The starting design is a 126-residue nanobody that sits against a helix and a strand of a DRBM domain-containing protein from Fibularhizoctonia psychrophila. All structures and binding effects described here are model predictions, and experiments could show otherwise.

Target sequence: MSTFRIQLNNYIQDIYRVNDAVTYTQKQIGNVWKVKCYIKDNLYGEATSPTVAEAKENAAEQALIAHRAGKL

Starting nanobody, numbered sequentially along the chain rather than by an antibody scheme: EVQLQASGGGLVQAGGSLRLSCAASGRTFSIQAMAWFRQAPGKEREFVTAIRWSNGSTSYTDSVKGRFTISRDNAKNTVYLEMNSLKPEDTAVYYCATVDRESLGGGKKYQFRLYWGQGTQVTVSS

Backbone model:
Amino acid sequence: MSTFRIQLNNYIQDIYRVNDAVTYTQKQIGNVWKVKCYIKDNLYGEATSPTVAEAKENAAEQALIAHRAGKL
Amino acid sequence: EVQLQASGGGLVQAGGSLRLSCAASGRTFSIQAMAWFRQAPGKEREFVTAIRWSNGSTSYTDSVKGRFTISRDNAKNTVYLEMNSLKPEDTAVYYCATVDRESLGGGKKYQFRLYWGQGTQVTVSS
Repeated sequence: MSTFRIQLNNYIQDIYRVNDAVTYTQKQIGNVWKVKCYIKDNLYGEATSPTVAEAKENAAEQALIAHRAGKL
Repeated sequence: EVQLQASGGGLVQAGGSLRLSCAASGRTFSIQAMAWFRQAPGKEREFVTAIRWSNGSTSYTDSVKGRFTISRDNAKNTVYLEMNSLKPEDTAVYYCATVDRESLGGGKKYQFRLYWGQGTQVTVSS
């Protein structure tokens, strides 16, 4: 099974055929981490979680869903 | 902020039909797409179908092709899911979702926000 970060990267590379189209930022807010997921400098996902890894997975899932639904 | 109101779920026998609807309100002027997802007990949420708001093009997951039809009413910001030939494996909570576009300011950047409805239960008995 692959993570959502891997699934998103593969999906985006199949579409745009460029490196580094998916980027993440992270910020600690108290006891949690807020992560934002960008595709070609547009914000497609964001999530907050006690760990960075979990926040990244949730943000990537949101981005995958949002990009796939809006791409049509 | 977009709010989504889904309805139309229920209990049906296998082979039956249901029609779900989902209306978007609030900041609905920038809708890019609307979609249906479903989640069965113990399973991950899965994509079912989507419709692009600008031109009406549609996409379906393979297990529902030929049985489910998504349609839209742009004037009402409403999406419909017509479900025919229902099977017990279609039993799930069905969620509508919308992708909205918002400018982040400073020129070229956008945020594509995913909004979810509260879900409606569909139960298909054998």

At the strand, the backbones of CDR3 residues Y110 and F112 hydrogen-bond to that of target L43. Y110 also packs against target N42 and forms a backbone hydrogen bond with it, while F112 rests on target N42 and Y44. Binder K109 and Q111 lie against target D41 and L43, respectively.

At the helix, binder F37, L114 and W116 surround target I65, and binder V99, F47 and A50 meet target A66, R68 and A69, respectively. Binder R45 forms a salt bridge with target E61, and binder R52 hydrogen-bonds to the backbone of target K71. Each mutant is compared with the parent, the best design so far, and all substitutions are in the binder.

R52→W + Y110→G + F112→I + L114→Y is predicted to weaken binding greatly. The original residues reach the target's K71 backbone, strand and I65, whereas the mutant has no reliable pose. With so many contacts altered together, no single substitution can be blamed.

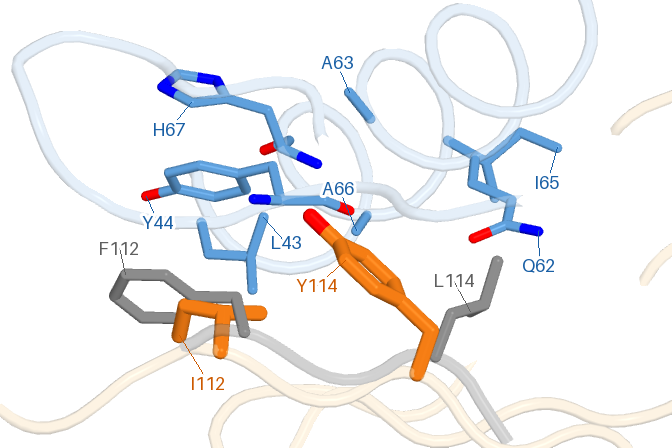
L114→Y and F112→I, laid onto the parent's pose near target L43, Y44, I65 and A66, with old side chains gray, new ones orange and target residues blue. Each close-up shows one of several predicted models, with close polar atoms joined by dashes; the description keeps to bonds found in a majority of the models.

S59→W is disfavored by the calculation. This CDR2 serine has no stable target contact in the parent, yet with tryptophan the complex cannot be placed confidently. Lost contacts do not explain this, although the indole may be too bulky for the site.

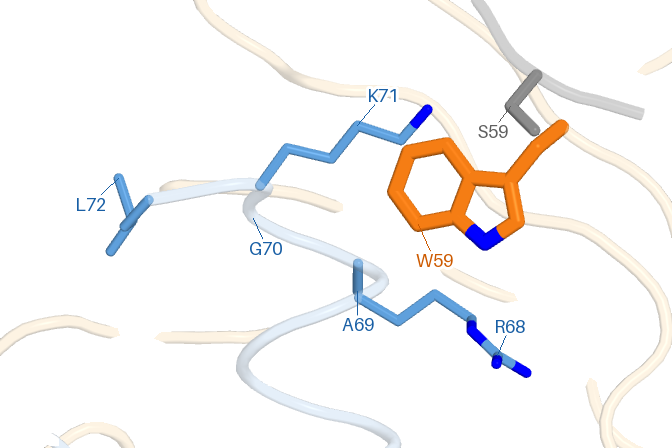
S59→W with target residues R68 through L72.

S57→D leaves predicted binding about the same. The CDR2 serine has no lasting contact, and the aspartate only grazes target L72. Binder F37 gains packing against target A69, but the substitution is not retained.

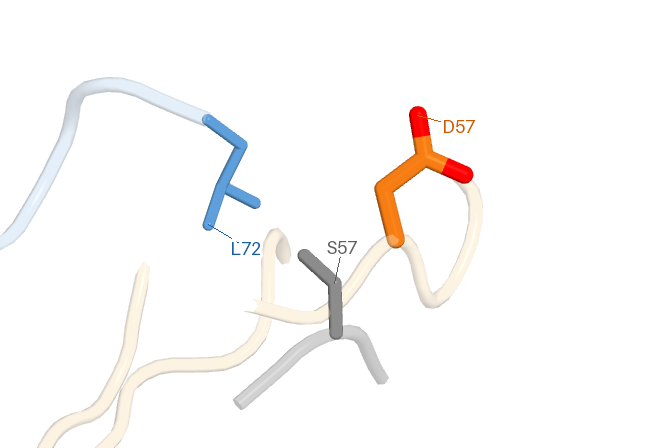
S57→D beside target L72.

The calculation strongly disfavors R52→W + N55→S + S57→G + Y110→F. No dependable pose emerges. Only R52 and Y110 engage the target in the parent, making their replacement the more obvious suspect, though neither effect is isolated.

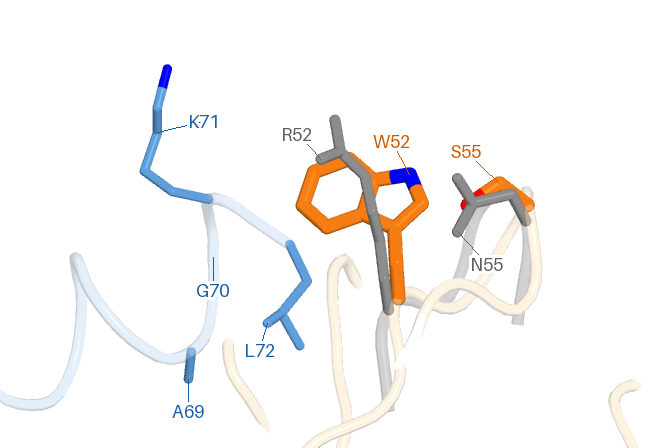
R52→W and N55→S with target A69, G70, K71 and L72.

Y110→N makes little difference to predicted binding, and the parent stands. Asparagine gives up the ring's packing against target N42 but keeps the backbone hydrogen bonds to N42 and L43. Elsewhere, binder F37 and V99 gain contact with target A69 and binder L114 with A66, while R52 loses its bond to K71. The ring appears dispensable when the backbone pairing survives.

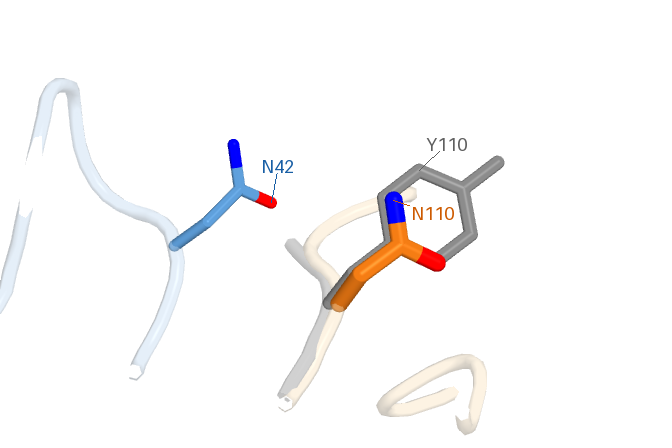
Y110→N beside target N42.

R52→A + N55→D + S57→T + L114→I is predicted to weaken binding. Alanine cannot supply the arginine's hydrogen bond to target K71 and merely brushes L72, while positions 55 and 57 still make no stable contact. I114 keeps target I65 and adds A66, and binder V99 gains A69. The extra packing does not rescue the mutant, and the cause of the decline is unresolved.

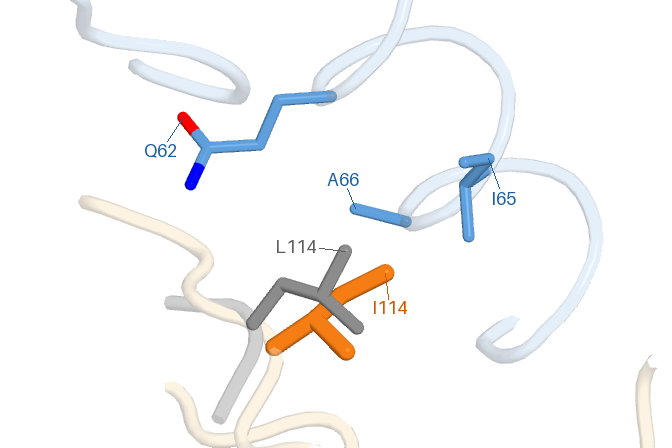
L114→I with target Q62, I65 and A66.

I51→V + T58→I + S59→F + Y110→F is heavily disfavored by the calculation. Of these positions only 110 contacts the target in the parent, and the mutant's pose is uncertain. Phenylalanine preserves the ring at 110 but introduces one at 59, where tryptophan alone is disfavored. Crowding there is one possible contributor.

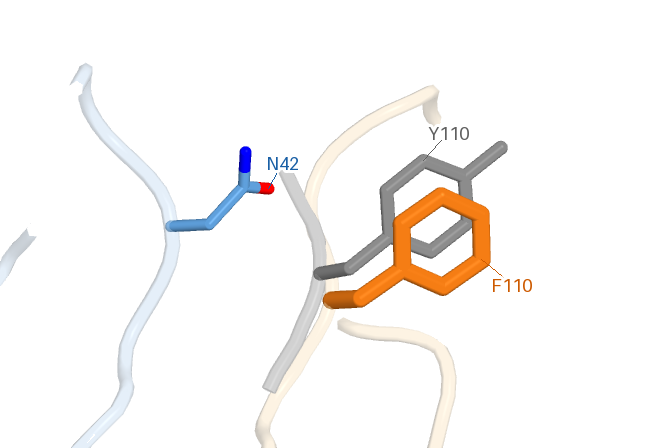
Y110→F beside target N42.

V99→A is predicted to weaken binding sharply. The CDR3 valine packs against target A66, and trimming it to a methyl group leaves no trustworthy pose. Because the target's alanine is so short, the binder probably has to supply the nonpolar volume that closes the gap.

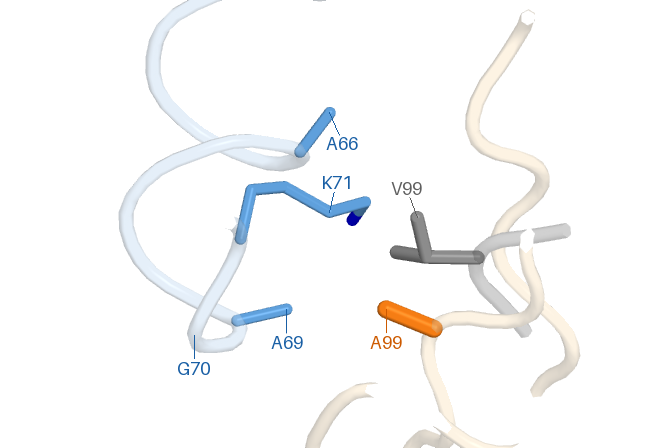
V99→A with target A66, A69, G70 and K71.

R52→K + Q111→I + F112→Y + R113→E is also strongly disfavored by the calculation. In the parent, R52 bonds to target K71, Q111 and F112 lie along the strand, and R113 just reaches target E46. The mutant has no well-defined pose. A glutamate near E46 could be repelled, and a hydroxyl at 112 might fit poorly, but these effects cannot be separated.

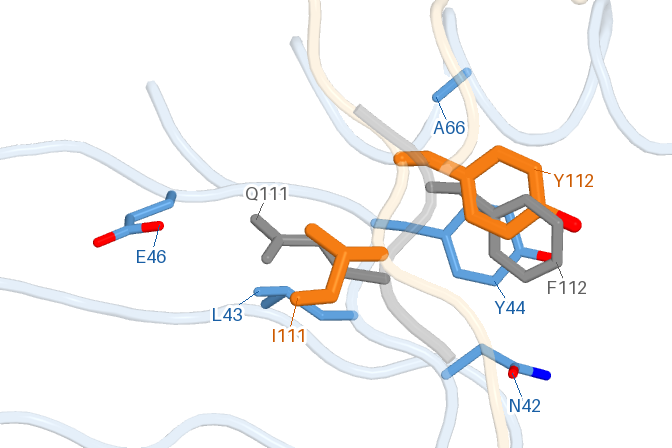
F112→Y and Q111→I with target N42, L43, Y44, E46 and A66.

Predicted binding is essentially unchanged by K109→R, which is not kept. The lysine packs against target D41, whereas the arginine makes only glancing contact with D41 and N42. Both are positively charged, and close packing here seems to matter little.

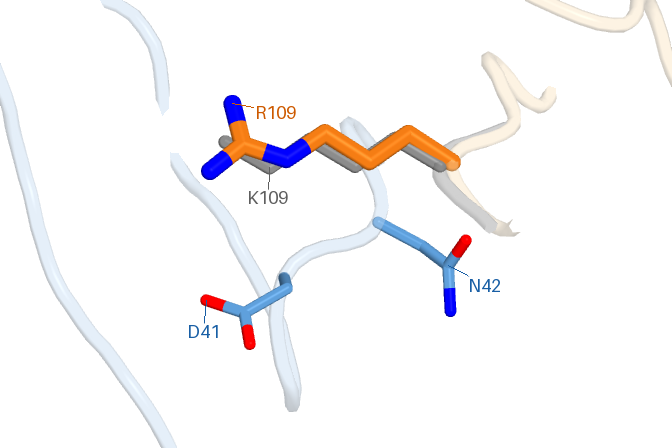
K109→R with target D41 and N42.

R52→H is roughly neutral in the calculation and does not replace the parent. Histidine loses the hydrogen bond to target K71 and lightly touches L72, while binder V99 moves its contact from target A66 to A69. The K71 bond therefore appears expendable, which argues against its loss alone explaining the earlier declines.

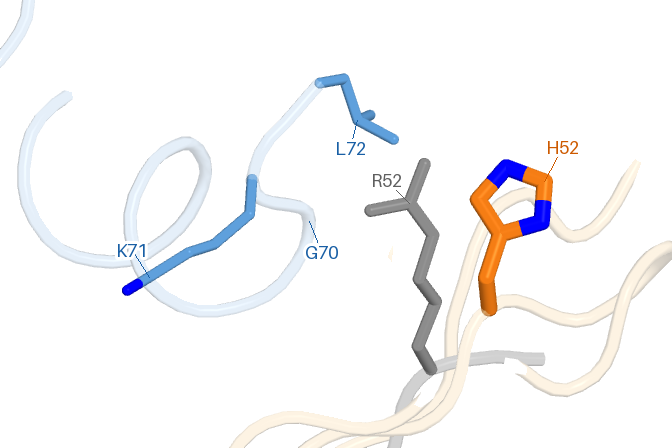
R52→H with target G70, K71 and L72.

Y110→E is predicted to weaken binding severely. The parent's pairing with target N42 and L43 gives way to an uncertain pose. Since neutral asparagine is tolerated, the missing ring is an unlikely sole cause. A negative charge may be unwelcome along a strand flanked by target D41 and E46.

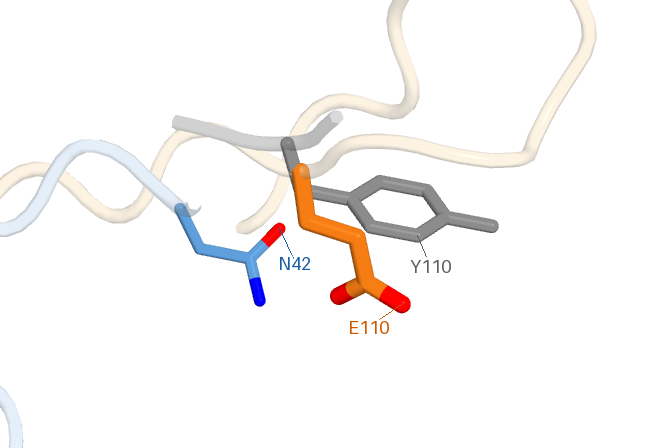
Y110→E beside target N42.

The calculation disfavors A50→N + S57→N + Y110→W + F112→L by a wide margin. These substitutions place a larger polar group where alanine meets target A69 and reshape both residues that pair with the strand, while S57 has no stable contact to lose. Without a credible pose, their contributions remain unknown.

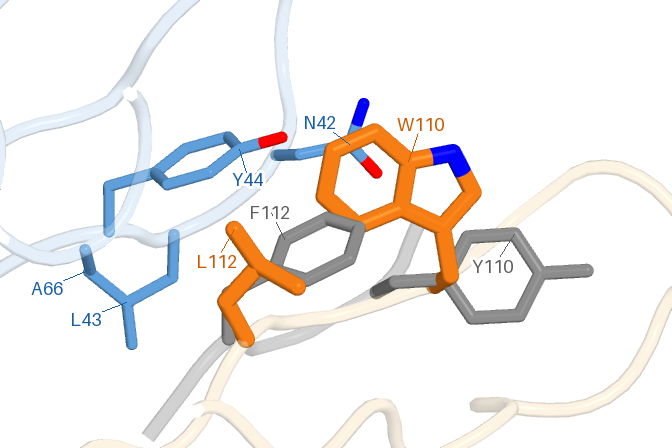
F112→L and Y110→W, laid onto the parent's pose with target N42, L43, Y44 and A66.

F112→L alone is predicted to weaken binding greatly. Phenylalanine packs against target N42 and Y44 while its backbone pairs with L43, and leucine yields no confident placement. Hydrophobicity is evidently insufficient, and the flat ring may be needed to hold this segment against the strand. The effect could account for the preceding result and fits the poor outcomes of the other mutants that replace F112.

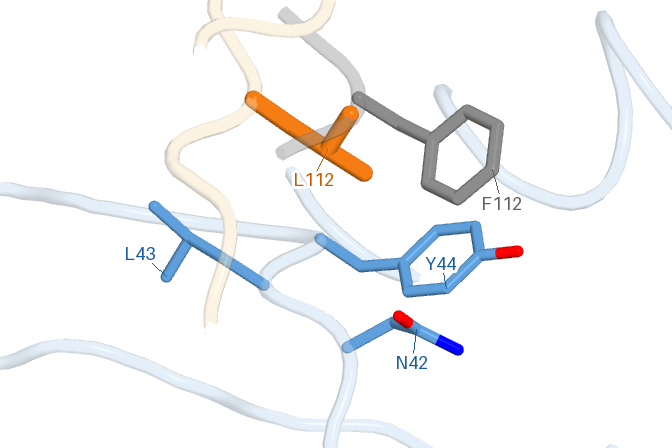
F112→L with target N42, L43 and Y44.

Q32→Y + V99→L + E102→Y + K108→R is predicted to strengthen binding substantially and becomes the parent. L99 spans target A66 and A69, where valine reaches only A66. Y32 in CDR1 newly skims target G70, position 102 remains without stable contact, and R108 brushes N42 as the lysine does. Binder F37 and F47 gain packing on target A69 and L114 on A66, while R52 loses its K71 bond. Fuller coverage of the two alanines is a plausible explanation, consistent with V99→A, but no single substitution can be credited.

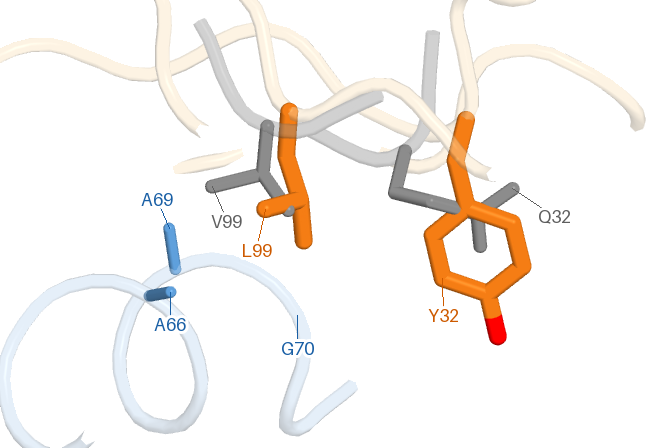
V99→L and Q32→Y with target A66, A69 and G70.

Q111→G has no appreciable effect on predicted binding and is not carried forward. Removing the side chain leaves only marginal contact with target L43, but binder L104 now packs against that residue and may compensate.

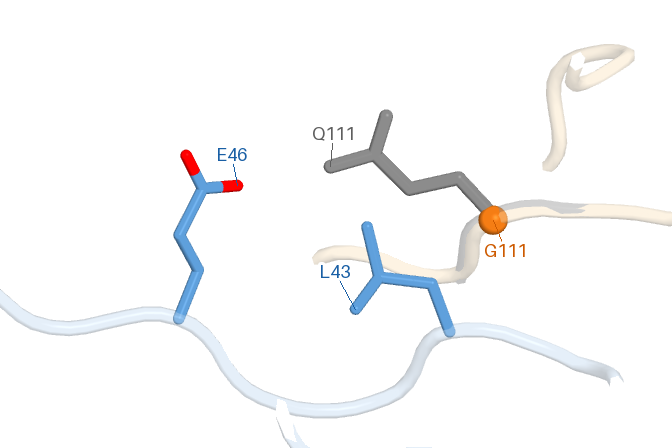
Q111→G with target L43 and E46.

Y110→R is strongly disfavored by the calculation. The backbone hydrogen bonds to target N42 and L43 disappear, leaving faint contacts with these residues and E46, and the pose shifts. Binder F37 and F47 lose target A69, and R52 loses the packing it has on L72 in this parent. New contacts of binder Y32, F37 and E44 with target A66, F4 and M1, respectively, do not make up the difference. Together with Y110→E, this suggests that a long side chain of either charge disturbs the strand pairing.

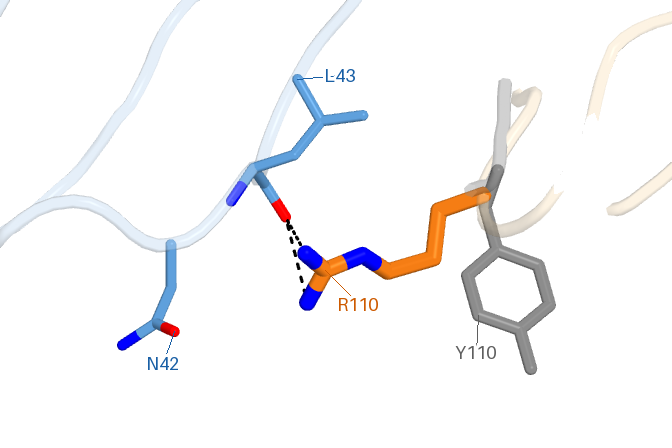
Y110→R with target N42 and L43, the parent binder laid onto the new pose.

S57→D, now in the updated parent, is predicted to strengthen binding and is retained. Serine and aspartate both only graze target L72, so the contacts do not explain the gain. The same substitution is neutral in the starting design, suggesting that its value depends on the surrounding sequence.

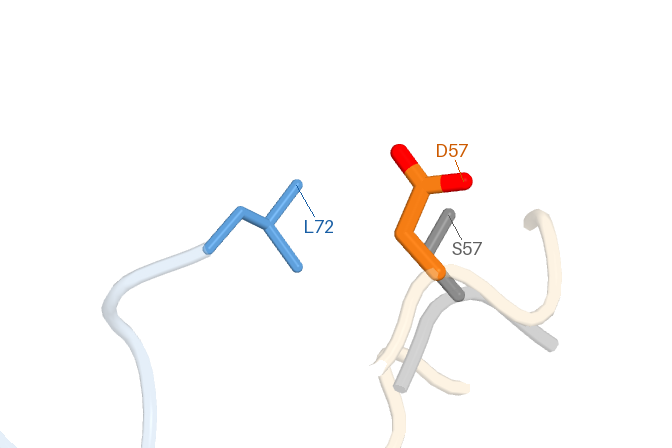
S57→D in the updated parent, beside target L72.

The best design overall carries Q32→Y + S57→D + V99→L + E102→Y + K108→R. It is predicted to bind much more strongly than the starting design, with moderate confidence in the modelled interface. Its unchanged S59 hydrogen-bonds to target R68 and the K71 backbone and, like R52, packs against L72.

Final sequence: EVQLQASGGGLVQAGGSLRLSCAASGRTFSIYAMAWFRQAPGKEREFVTAIRWSNGDTSYTDSVKGRFTISRDNAKNTVYLEMNSLKPEDTAVYYCATLDRYSLGGGRKYQFRLYWGQGTQVTVSS

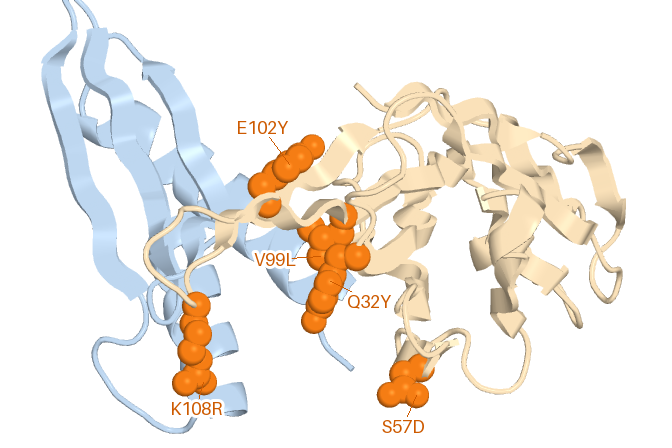
The final complex, with the target pale blue, the binder pale orange and side chains that differ from the start shown as orange spheres.

For this target, the predictions favor nonpolar coverage of helix residues I65, A66 and A69 together with backbone pairing to strand residues N42 and L43. Binder F37, F47, A50, L114 and W116 cover the helix, along with a sizeable aliphatic residue at 99, leucine in the best design. At the strand, they favor phenylalanine at 112 against target Y44 and a neutral residue at 110, either tyrosine or asparagine. Near the target's C-terminus, a small polar serine suits position 59, and aspartate at 57 helps in the improved background. Positions 52, 109 and 111 each tolerate the single substitution tested. The changes to avoid are alanine at 99, leucine at 112, glutamate or arginine at 110, and tryptophan at 59.